Designing an antibody Fv against a tetratricopeptide repeat protein

A surface crowded with charges of both signs is a difficult thing to bind. Each charged group buried at an interface gives up water and needs a partner in return, and a side chain that suits one neighbor may repel the next. Our target, a tetratricopeptide repeat protein from Planctomycetota, presents such a site, with arginines, lysines and acids spread over helices and loops.

Target sequence: MSEIETLVAQQKWKRAQALLQRELLSSPTDHWVWFTLSLTYYEQKQYEQALECSKRAVQLQPDCPLALWHYAGALSMTGREEAAVAIWTVLLEMDIKQVAHGDCGEGMDWALRLINDVQYRLGRYFQRRGKTDLACAAFEKYLHNRAHGVESTYDQRPVKAYLAGTRVAR

Starting Fv: VH: QVQLVQSGAEVKKPGSSVKVSCKASGGTFNSLIFSWVRQAPGQGLEWMGGIEAEFGTKNYAQKFQGRVTITADESSAYMELSSLRSEDTAVYYCATNEEWSGTEGLAYWGQGTLVTVSS VL: DIQMTQSPSTLSASVGDRVTITCRASQNVQRELAWYQQKPGKAPNLLIYKAYNLYTGVPSRFSGSGSGTEFTLTISSLQPDDLATYYCQQEYDDITFGQGTKVEVK

Computed backbone of the complex, before any changes:
Amino acid sequence: MSEIETLVAQQKWKRAQALLQRELLSSPTDHWVWFTLSLTYYEQKQYEQALECSKRAVQLQPDCPLALWHYAGALSMTGREEAAVAIWTVLLEMDIKQVAHGDCGEGMDWALRLINDVQYRLGRYFQRRGKTDLACAAFEKYLHNRAHGVESTYDQRPVKAYLAGTRVAR
Amino acid sequence: QVQLVQSGAEVKKPGSSVKVSCKASGGTFNSLIFSWVRQAPGQGLEWMGGIEAEFGTKNYAQKFQGRVTITADESSAYMELSSLRSEDTAVYYCATNEEWSGTEGLAYWGQGTLVTVSS
Amino acid sequence: DIQMTQSPSTLSASVGDRVTITCRASQNVQRELAWYQQKPGKAPNLLIYKAYNLYTGVPSRFSGSGSGTEFTLTISSLQPDDLATYYCQQEYDDITFGQGTKVEVK
């Protein structure tokens, strides 16, 4: 594990960022450096800088699931939600084996979690927009996956409560 | 960094209600899911319910259904417990997740509010 | 509700001892398990989330393990600052806590 990866795992964002900025001097076309730099900006709530870095990572490697994920996250946090949805849709359409084992892949468990987190984010987007049928469809897939052992960075409890409420109203 | 500041201690008579407030600052309010957790003297932690700030979605523990009401406005969460009994004497905590993450446990806790129910 | 059972209820140990606390869930909670430390008169502090992830600022002598229904909190070398009550908590469904484990000086 590189020094940068260690600092990221320890959430030492400023130090990781400094090393990544140095790495760009010698590796300006490495999409891993770009989306990892984006992460350091994102976690410091510097979302416009995160957006610029993640956009560059996607330009360099448009098939990288991590680059796409960081780009969609930065788009969402900078108020560009419709663009974020477009990227989340791209992620959902990717072959799961390619997500798991392709260029940026970290294995099947990781890939399933990433895609399930996309389902959650789409469900929230549709819920926020009053698109109840689409929100329910996304959230039902999310909960199905959770019930079959797929993890998530998001809490399923409000999703369960929302779906219970919509069943009563329907 | 999120900080949670609760309303002050209260002394209540049996049969009355209490409403405890929890003001959040230092972060993005809508990123938070609030939980209310109480602790009777010498006892363990007991979850009462919670509210998701962004959407107002609520969950109540089965034990408190019908007696607890949890609400939120733009900066604070509230817990109201009705039909108070002496067994409701406890410290009442509000707690939240890390911003935007609901599966990283209860990262932020208020200072607690002592509610004493006695004649 | 998912019941969480901790053992032991009270544990006496000396500074430097390895301390192990177990938590059992009445049904599968996957890795949705957190551990908290509480000192008298204070709010709980998060130690571990997702069964084995160390929360920011928590000393590395704390570790967690397990998944499904059985979980363990370990303190590799007990320090005076670690004398407290410890709670497990699941968040797979409506939150429930274990009954607590008080760690005392022998």
């Amino acid at each position: 594990m590189s020094e940068i990866e260690t600092l990221v795992a320890q959430q030492k964002w400023k130090r990781a960022q400094a090393l990544l900025q140095r790495e760009l001097l010698s590796s300006p076309t490495d999409h891993w450096v770009w989306f990892t730099l984006s992460l350091t900006y994102y976690e410091q709530k510097q979302y416009e800088q995160a957006l610029e870095c993640s956009k560059r990572a996607v330009q360099l490697q448009p098939d990288c699931p991590l680059a796409l994920w960081h780009y969609a996250g930065a788009l969402s946090m900078t108020g560009r939600e419709e663009a974020a949805v477009a990227i989340w849709t791209v992620l959902l359409e990717m072959d799961i084996k390619q997500v798991a084992h392709g260029d940026c892949g970290e294995g099947m468990d990781w890939a399933l979690r990433l895609i399930n987190d996309v389902q959650y984010r789409l469900g929230r987007y549709f819920q926020r927009r009053g698109k109840t049928d689409l929100a329910c469809a996304a959230f039902e897939k999310y909960l199905h996956n959770r019930a079959h052992g797929v993890e998530s960075t998001y809490d399923q409890r409000p999703v369960k409560a929302y779906l219970a409420g919509t069943r009563v109203a329907r | 960094q999120v900080q949670l500041v609760q309303s002050g201690a209260e002394v209540k008579k049996p049969g009355s209600s209490v409403k405890v407030s929890c003001k959040a600052s230092g972060g993005t309010f809508n990123s938070l899911i609030f939980s209310w957790v109480r602790q009777a003297p010498g006892q363990g932690l007991e979850w009462m319910g919670g509210i998701e700030a962004e959407f107002g979605t609520k969950n109540y523990a089965q034990k408190f259904q019908g007696r607890v009401t949890i609400t939120a406005d733009e900066s604070s969460a509230y817990m109201e417990l009705s039909s108070l009994r002496s067994e409701d004497t406890a410290v009442y905590y509000c707690a939240t997740n890390e911003e935007w993450s609901g599966t990283e446990g209860l990262a932020y806790w208020g200072q607690g509010t002592l509610v004493t129910v006695s004649s | 509700d998912i019941q969480m059972t901790q053992s032991p209820s009270t544990l006496s140990a000396s500074v430097g001892d390895r301390v192990t606390i177990t938590c059992r869930a009445s049904q599968n909670v996957q890795r949705e398990l957190a551990w908290y430390q509480q000192k008298p008169g204070k709010a709980p502090n998060l130690l571990i989330y997702k069964a084995y992830n160390l929360y920011t600022g928590v000393p590395s002598r704390f570790s967690g393990s397990g998944s499904g229904t059985e979980f363990t909190l370990t303190i590799s070398s007990l320090q005076p600052d670690d004398l407290a009550t410890y709670y497990c908590q699941q968040e797979y469904d409506d939150i429930t806590f274990g009954q607590g484990t008080k760690v005392e000086v022998k």

Numbering is sequential along each chain. Antibody residues carry the label VH or VL, and unlabeled residues belong to the target. The structures and the effects on binding all come from a prediction model, so they are plausible estimates, not measurements. Each variant is compared with the parent sequence, the best design so far.

1. The replacements VH W100R, VL Y92K and VL D94F are predicted to leave binding about the same. In CDR-H3, VH Arg100 trades the tryptophan's packing on Met77 for a salt bridge to Glu43 and contact with Thr153 and Tyr154. In CDR-L3, VL Lys92 moves a backbone hydrogen bond from Gln156 to Lys160, and VL Phe94 finds no lasting partner. The pose shifts and salt bridges to Lys45 and Arg146 break, so gains and losses may cancel. The parent sequence stays.

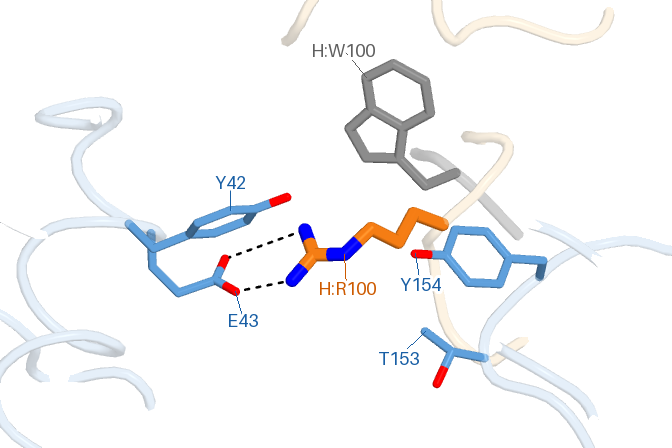
VH W100R near Tyr42, Glu43, Thr153 and Tyr154, with the old binder laid onto the new pose, the old side chain gray, the new one orange and target residues blue. Throughout, dashed lines are the polar contacts of just the one model drawn; some don't hold up in repeat predictions, and the text doesn't count them.

2. VH E99D, VL R31Y and VL E91H together are predicted to destabilize the complex greatly. In the parent sequence, VH Glu99 pairs with Lys45, VL Arg31 pairs with Glu151, and VL Glu91 grazes Asp155 and Arg157. The model cannot place the variant reliably, so there are no new contacts to explain the loss, and the set is dropped.

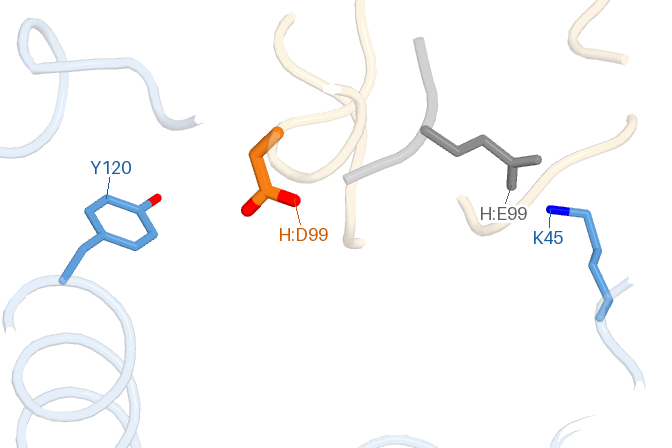
VH E99D with Lys45 and Tyr120, the variant laid onto the earlier pose.

3. VL R31S alone has no appreciable predicted effect. The CDR-L1 salt bridge to Glu151 becomes a hydrogen bond, and VL Tyr49 gains one to Gln11. A positive charge seems dispensable here, but the parent sequence keeps its arginine.

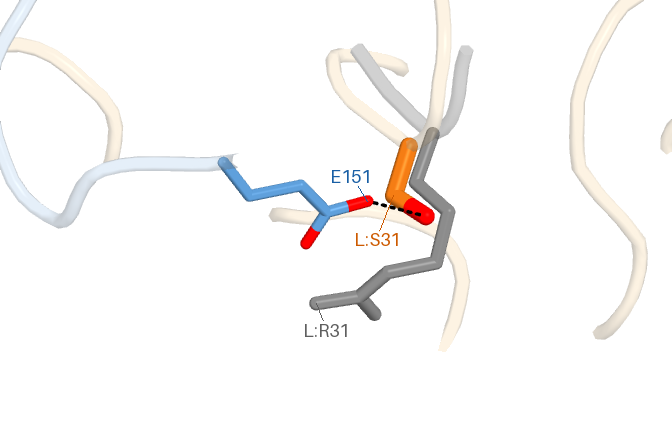
VL R31S beside Glu151.

4. VL I95Y is expected to hurt. The isoleucine in CDR-L3 packs against Arg157, and the tyrosine both packs there and adds a hydrogen bond. The contacts do not explain the loss, though the larger ring may fit less comfortably. VL Ile95 stays.

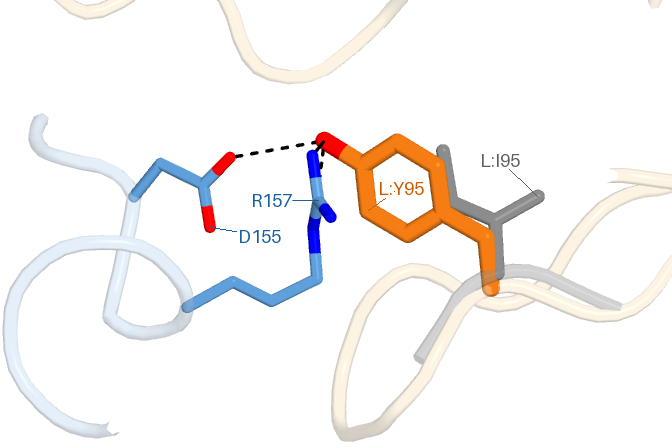
VL I95Y with Asp155 and Arg157.

5. With VH E52D, VH N97Y and VL E91S, the predicted effect is strongly positive. VH Asp52 in CDR-H2 keeps the salt bridge to Arg124 while giving up contact with Pro158. VH Tyr97 packs against Asp155 and hydrogen-bonds to it, where the asparagine had no regular partner. VL Ser91 lies against Arg157 and makes a backbone hydrogen bond to it, where the glutamate only brushed Asp155 and Arg157. VH Glu99 also turns from Lys45 to Tyr120 and Arg124. Exchanging a nearby acid for a hydrogen-bond donor plausibly suits Asp155, but the credit belongs to the set, which enters the parent sequence.

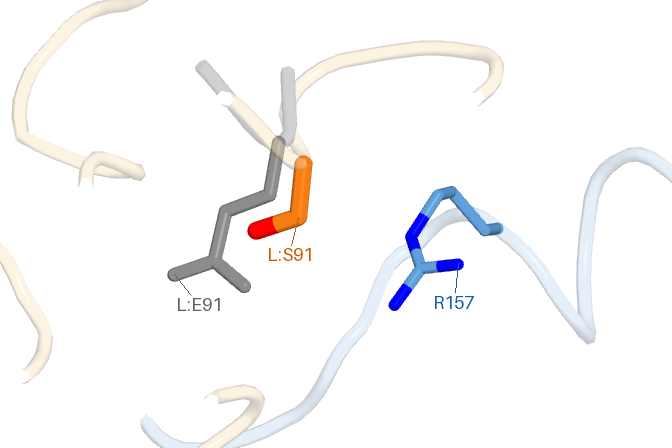
VL E91S beside Arg157.

6. VH E104N with VL Y49H is predicted to strengthen binding. VH Glu104 in CDR-H3 bonded to the backbone of Asp155 but also brought two negative charges together, whereas the neutral asparagine touches this loop lightly. In the framework, VL His49 loses the tyrosine's hydrogen bond to Gln11, and VL Thr56 gains one. Relief of repulsion may outweigh the lost bonds, which include those from VH Tyr97 to Asp155 and VL Ser91 to Arg157. Both replacements are carried forward.

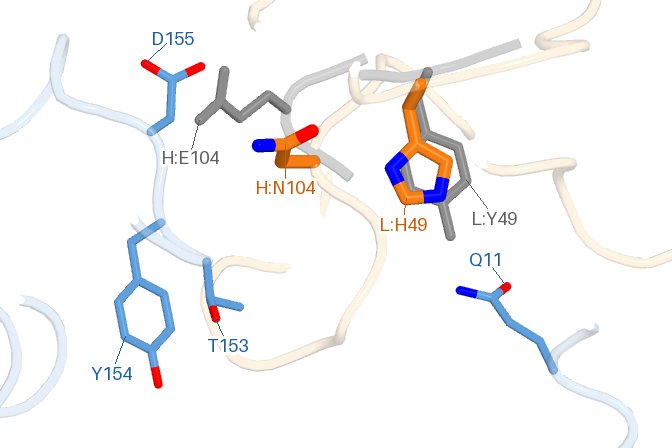
VH E104N and VL Y49H with Gln11, Thr153, Tyr154 and Asp155.

7. The variant carrying VL K50N, S91T and D93Y is much less likely to bind, by the model. In CDR-L2, VL Asn50 loses the lysine's hydrogen bond to the Ser152 backbone. VL Thr91 no longer packs against Arg157, and VL Tyr93 gives up the salt bridge to Lys160 for a glancing contact with Arg157. Any of these losses could matter, and the parent sequence is unchanged.

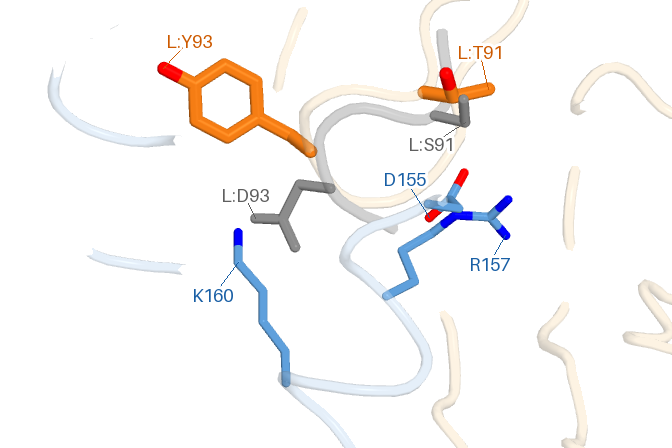
VL S91T and D93Y with Asp155, Arg157 and Lys160.

8. For VH N104D, VL R31P and VL T56Y, the predicted effect is negative. VH Asp104 puts a like charge back beside Asp155. VL Pro31 rests against Glu151 with no salt bridge, and VL Tyr56 loses the threonine's hydrogen bond to Gln11. Renewed repulsion would agree with variant 6, although it is not tested alone. None is kept.

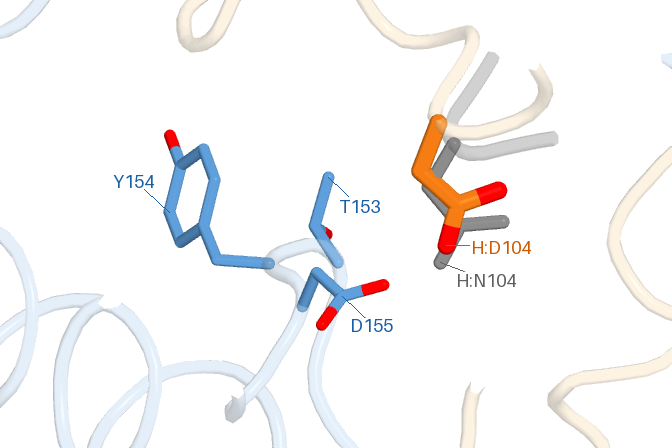
VH N104D with Thr153, Tyr154 and Asp155.

9. The single replacement VL S91V is predicted to weaken binding. The serine packs against Arg157, while the valine only skims Asp155. Valine and the threonine of variant 7 both branch at the beta carbon, and both lose this packing, which suggests that the spot suits a small, unbranched side chain. The serine remains.

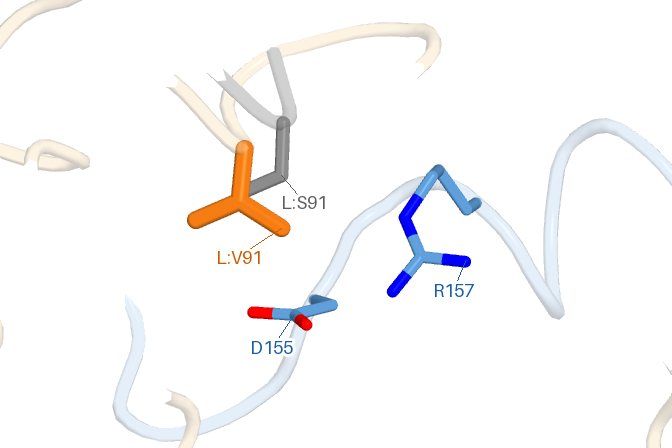
VL S91V with Asp155 and Arg157.

10. VH F55N with VL Y92F is expected neither to help nor to hurt. In CDR-H2, VH Phe55 lies across Arg124, Gln127 and Arg128, and the asparagine keeps little of that contact. VL Phe92 preserves the packing and backbone hydrogen bond to Gln156, though not the bond to Lys160. New contacts, including a salt bridge from VH Glu54 to Arg124, may compensate. The parent sequence stands.

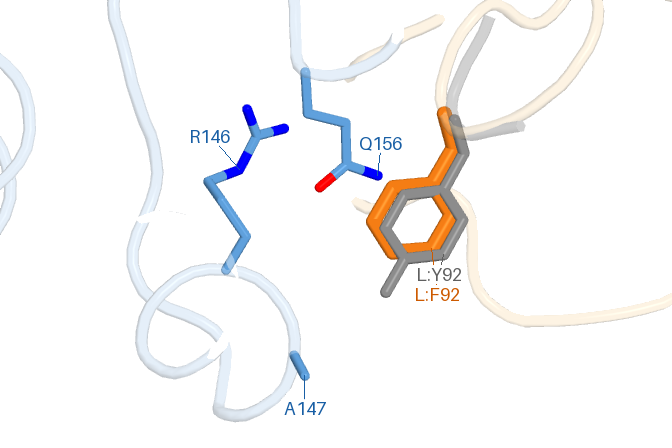
VL Y92F with Arg146, Ala147 and Gln156.

11. Combining VH N104H, VL Q30R and VL I95V is predicted to weaken binding greatly. VH His104 makes more contact than the asparagine, bonding to the backbone of Ser152 and Thr153. However, VL Arg30 in CDR-L1 trades the glutamine's hydrogen bonds to Arg146 for one to the Ala147 backbone, and the shorter VL Val95 scarcely reaches Arg157. These losses may outweigh what the histidine adds, and the variant is set aside.

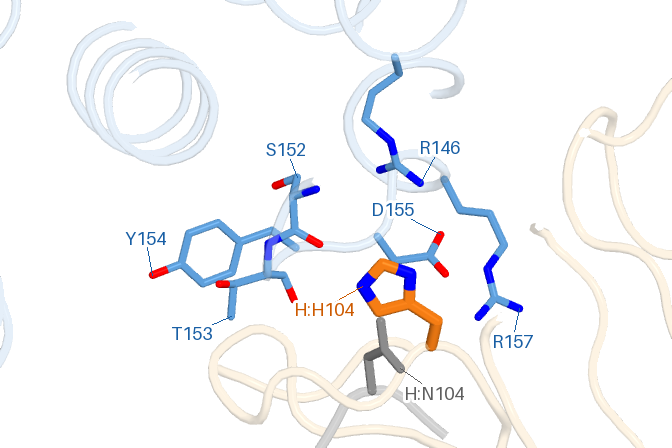
VH N104H with Arg146 and the stretch from Ser152 to Arg157.

12. VL E32D is predicted to stabilize the complex. The shorter CDR-L1 acid keeps its salt bridge to Arg146, although it lies near the like charge of Asp155. VL Lys50 no longer sits close to Arg146, while VH Asn104 gains a hydrogen bond to the Thr153 backbone and VL His49 one to Gln11. Holding the same ion pair on a shorter side chain may let the neighbors settle better. This becomes the parent sequence.

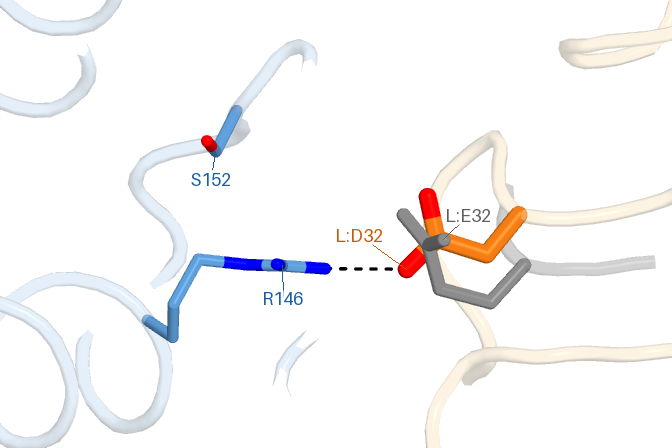
VL E32D with Arg146 and Ser152.

13. The model makes a variant with VH F55Q, VL Y55N and VL I95D less likely to bind. VH Gln55 packs on Gln127 alone, missing both arginines that the ring covered. VL Asn55 loses a faint contact with Gln11, and VL Asp95 replaces packing on Arg157 with a salt bridge. CDR-H3 also loses hydrogen bonds to Glu43 and Gln11. The new ion pair apparently cannot offset these changes, and none is retained.

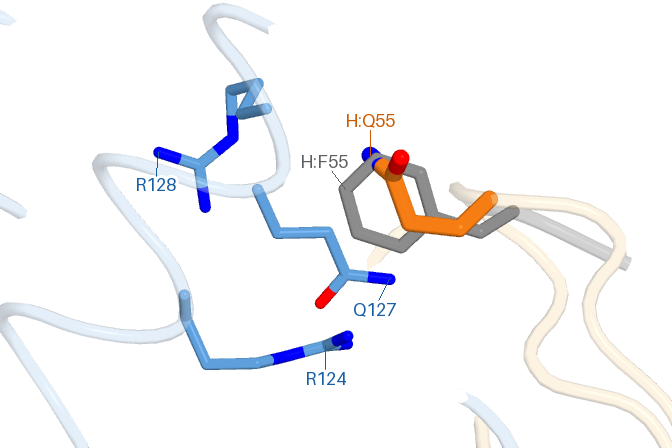
VH F55Q with Arg124, Gln127 and Arg128.

14. Predicted binding is essentially unchanged by VH N59M and N104K. In CDR-H2, VH Met59 packs against Arg157 and Pro158, where the asparagine made only slight contact with Arg157. VH Lys104 exchanges hydrogen bonds to Thr153 and Asp155 for packing on Thr153 and Tyr154, forming no salt bridge to Asp155. Added packing may balance lost polar contacts, and the parent sequence stays.

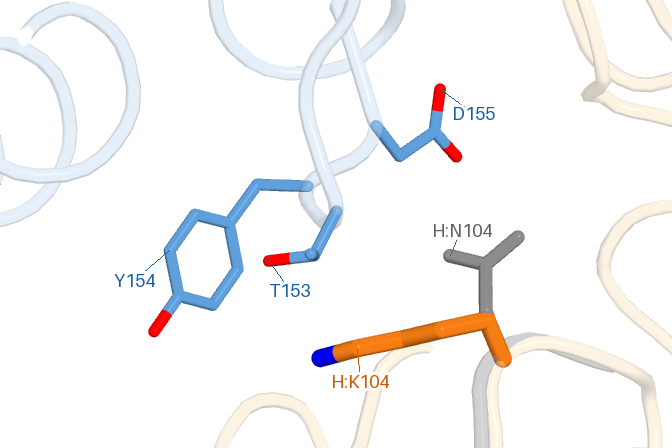
VH N104K with Thr153, Tyr154 and Asp155.

15. VH D52Y, VH S101Y and VL D93Y are expected to hurt severely. They remove the acids that pair with Arg124 and Lys160, and put a ring where VH Ser101 just touched Glu43. No dependable pose emerges, so lost charge cannot be separated from added bulk. All are discarded.

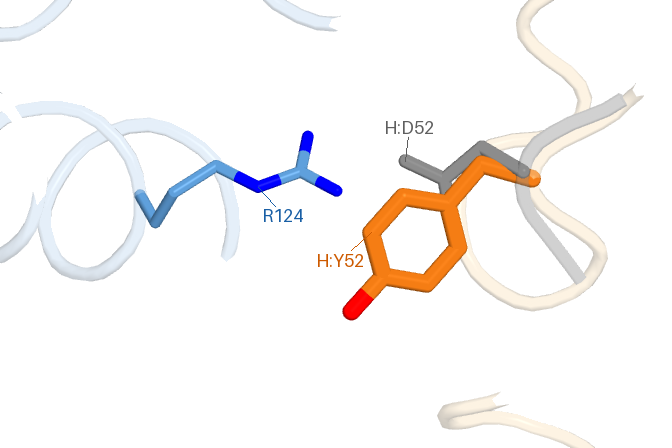
VH D52Y with Arg124, the variant laid onto the earlier pose.

16. With VH D52E, VH K58L and VL Q30I, the predicted effect is neutral. VH Glu52 keeps the salt bridge to Arg124, and VH Leu58, like the lysine, hardly meets Ala161. VL Ile30 gives up hydrogen bonds to Arg146 but packs against Gly149 and Glu151. Either acid seems able to serve Arg124. The parent sequence is retained.

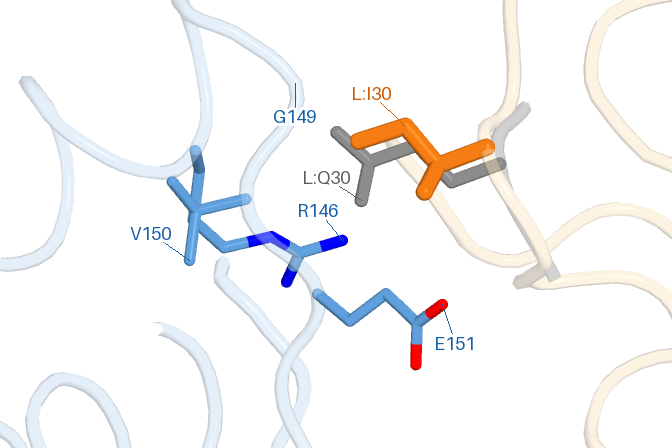
VL Q30I with Arg146, Gly149, Val150 and Glu151.

17. On its own, VH D52S is predicted to destabilize the complex sharply. The salt bridge to Arg124 disappears, and the serine only brushes Leu25, outside the original site. VH Glu54 and VH Phe55 also lose Arg128. We infer that the acid anchors CDR-H2, which fits the tolerance of both glutamate and aspartate here. The replacement is not kept.

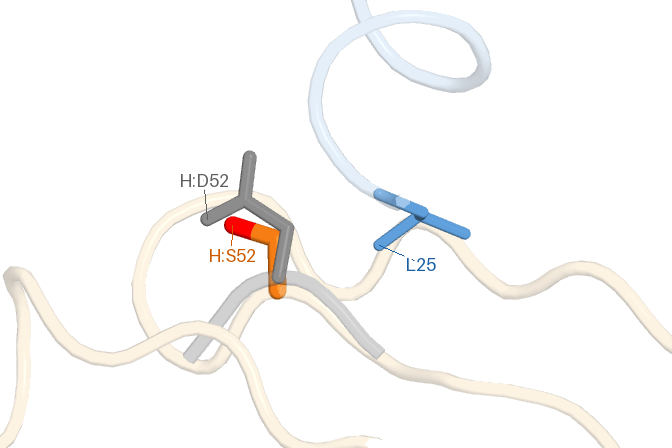
VH D52S near Leu25, with the old binder laid onto the new pose.

The best design overall is variant 12, which carries VH E52D, N97Y and E104N with VL E32D, Y49H and E91S. It is predicted to bind far better than the starting Fv, and the model is confident of its interface.

Final Fv: VH: QVQLVQSGAEVKKPGSSVKVSCKASGGTFNSLIFSWVRQAPGQGLEWMGGIDAEFGTKNYAQKFQGRVTITADESSAYMELSSLRSEDTAVYYCATYEEWSGTNGLAYWGQGTLVTVSS VL: DIQMTQSPSTLSASVGDRVTITCRASQNVQRDLAWYQQKPGKAPNLLIHKAYNLYTGVPSRFSGSGSGTEFTLTISSLQPDDLATYYCQQSYDDITFGQGTKVEVK

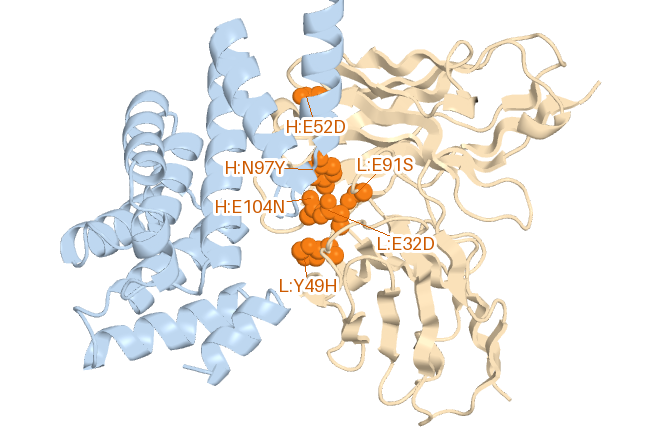
The whole final complex, with the target pale blue, the binder pale orange and the side chains that differ from the start as orange spheres.

What does this target want? The predictions favor acids facing its basic residues, most clearly aspartate or glutamate at VH position 52 for Arg124, and aspartate over glutamate at VL position 32 for Arg146. VH Glu99, VH Glu54 and VL Asp93 extend the pattern to Arg124, Arg128 and Lys160, though none is tested alone. VH Trp100 packs among Met77, Tyr120, Arg121, Arg124 and Tyr154 in the final model, but both it and VH Phe55 can be replaced in some combinations without predicted loss.

Near Asp155 and Arg157, the predictions favor a small serine at VL position 91 and isoleucine at VL position 95. On the evidence of combined replacements, they also favor tyrosine at VH position 97 and a neutral amide at VH position 104. They argue against removing the acid that faces Arg124, branching at VL position 91, a tyrosine at VL position 95 and, less certainly, an acid at VH position 104 beside Asp155.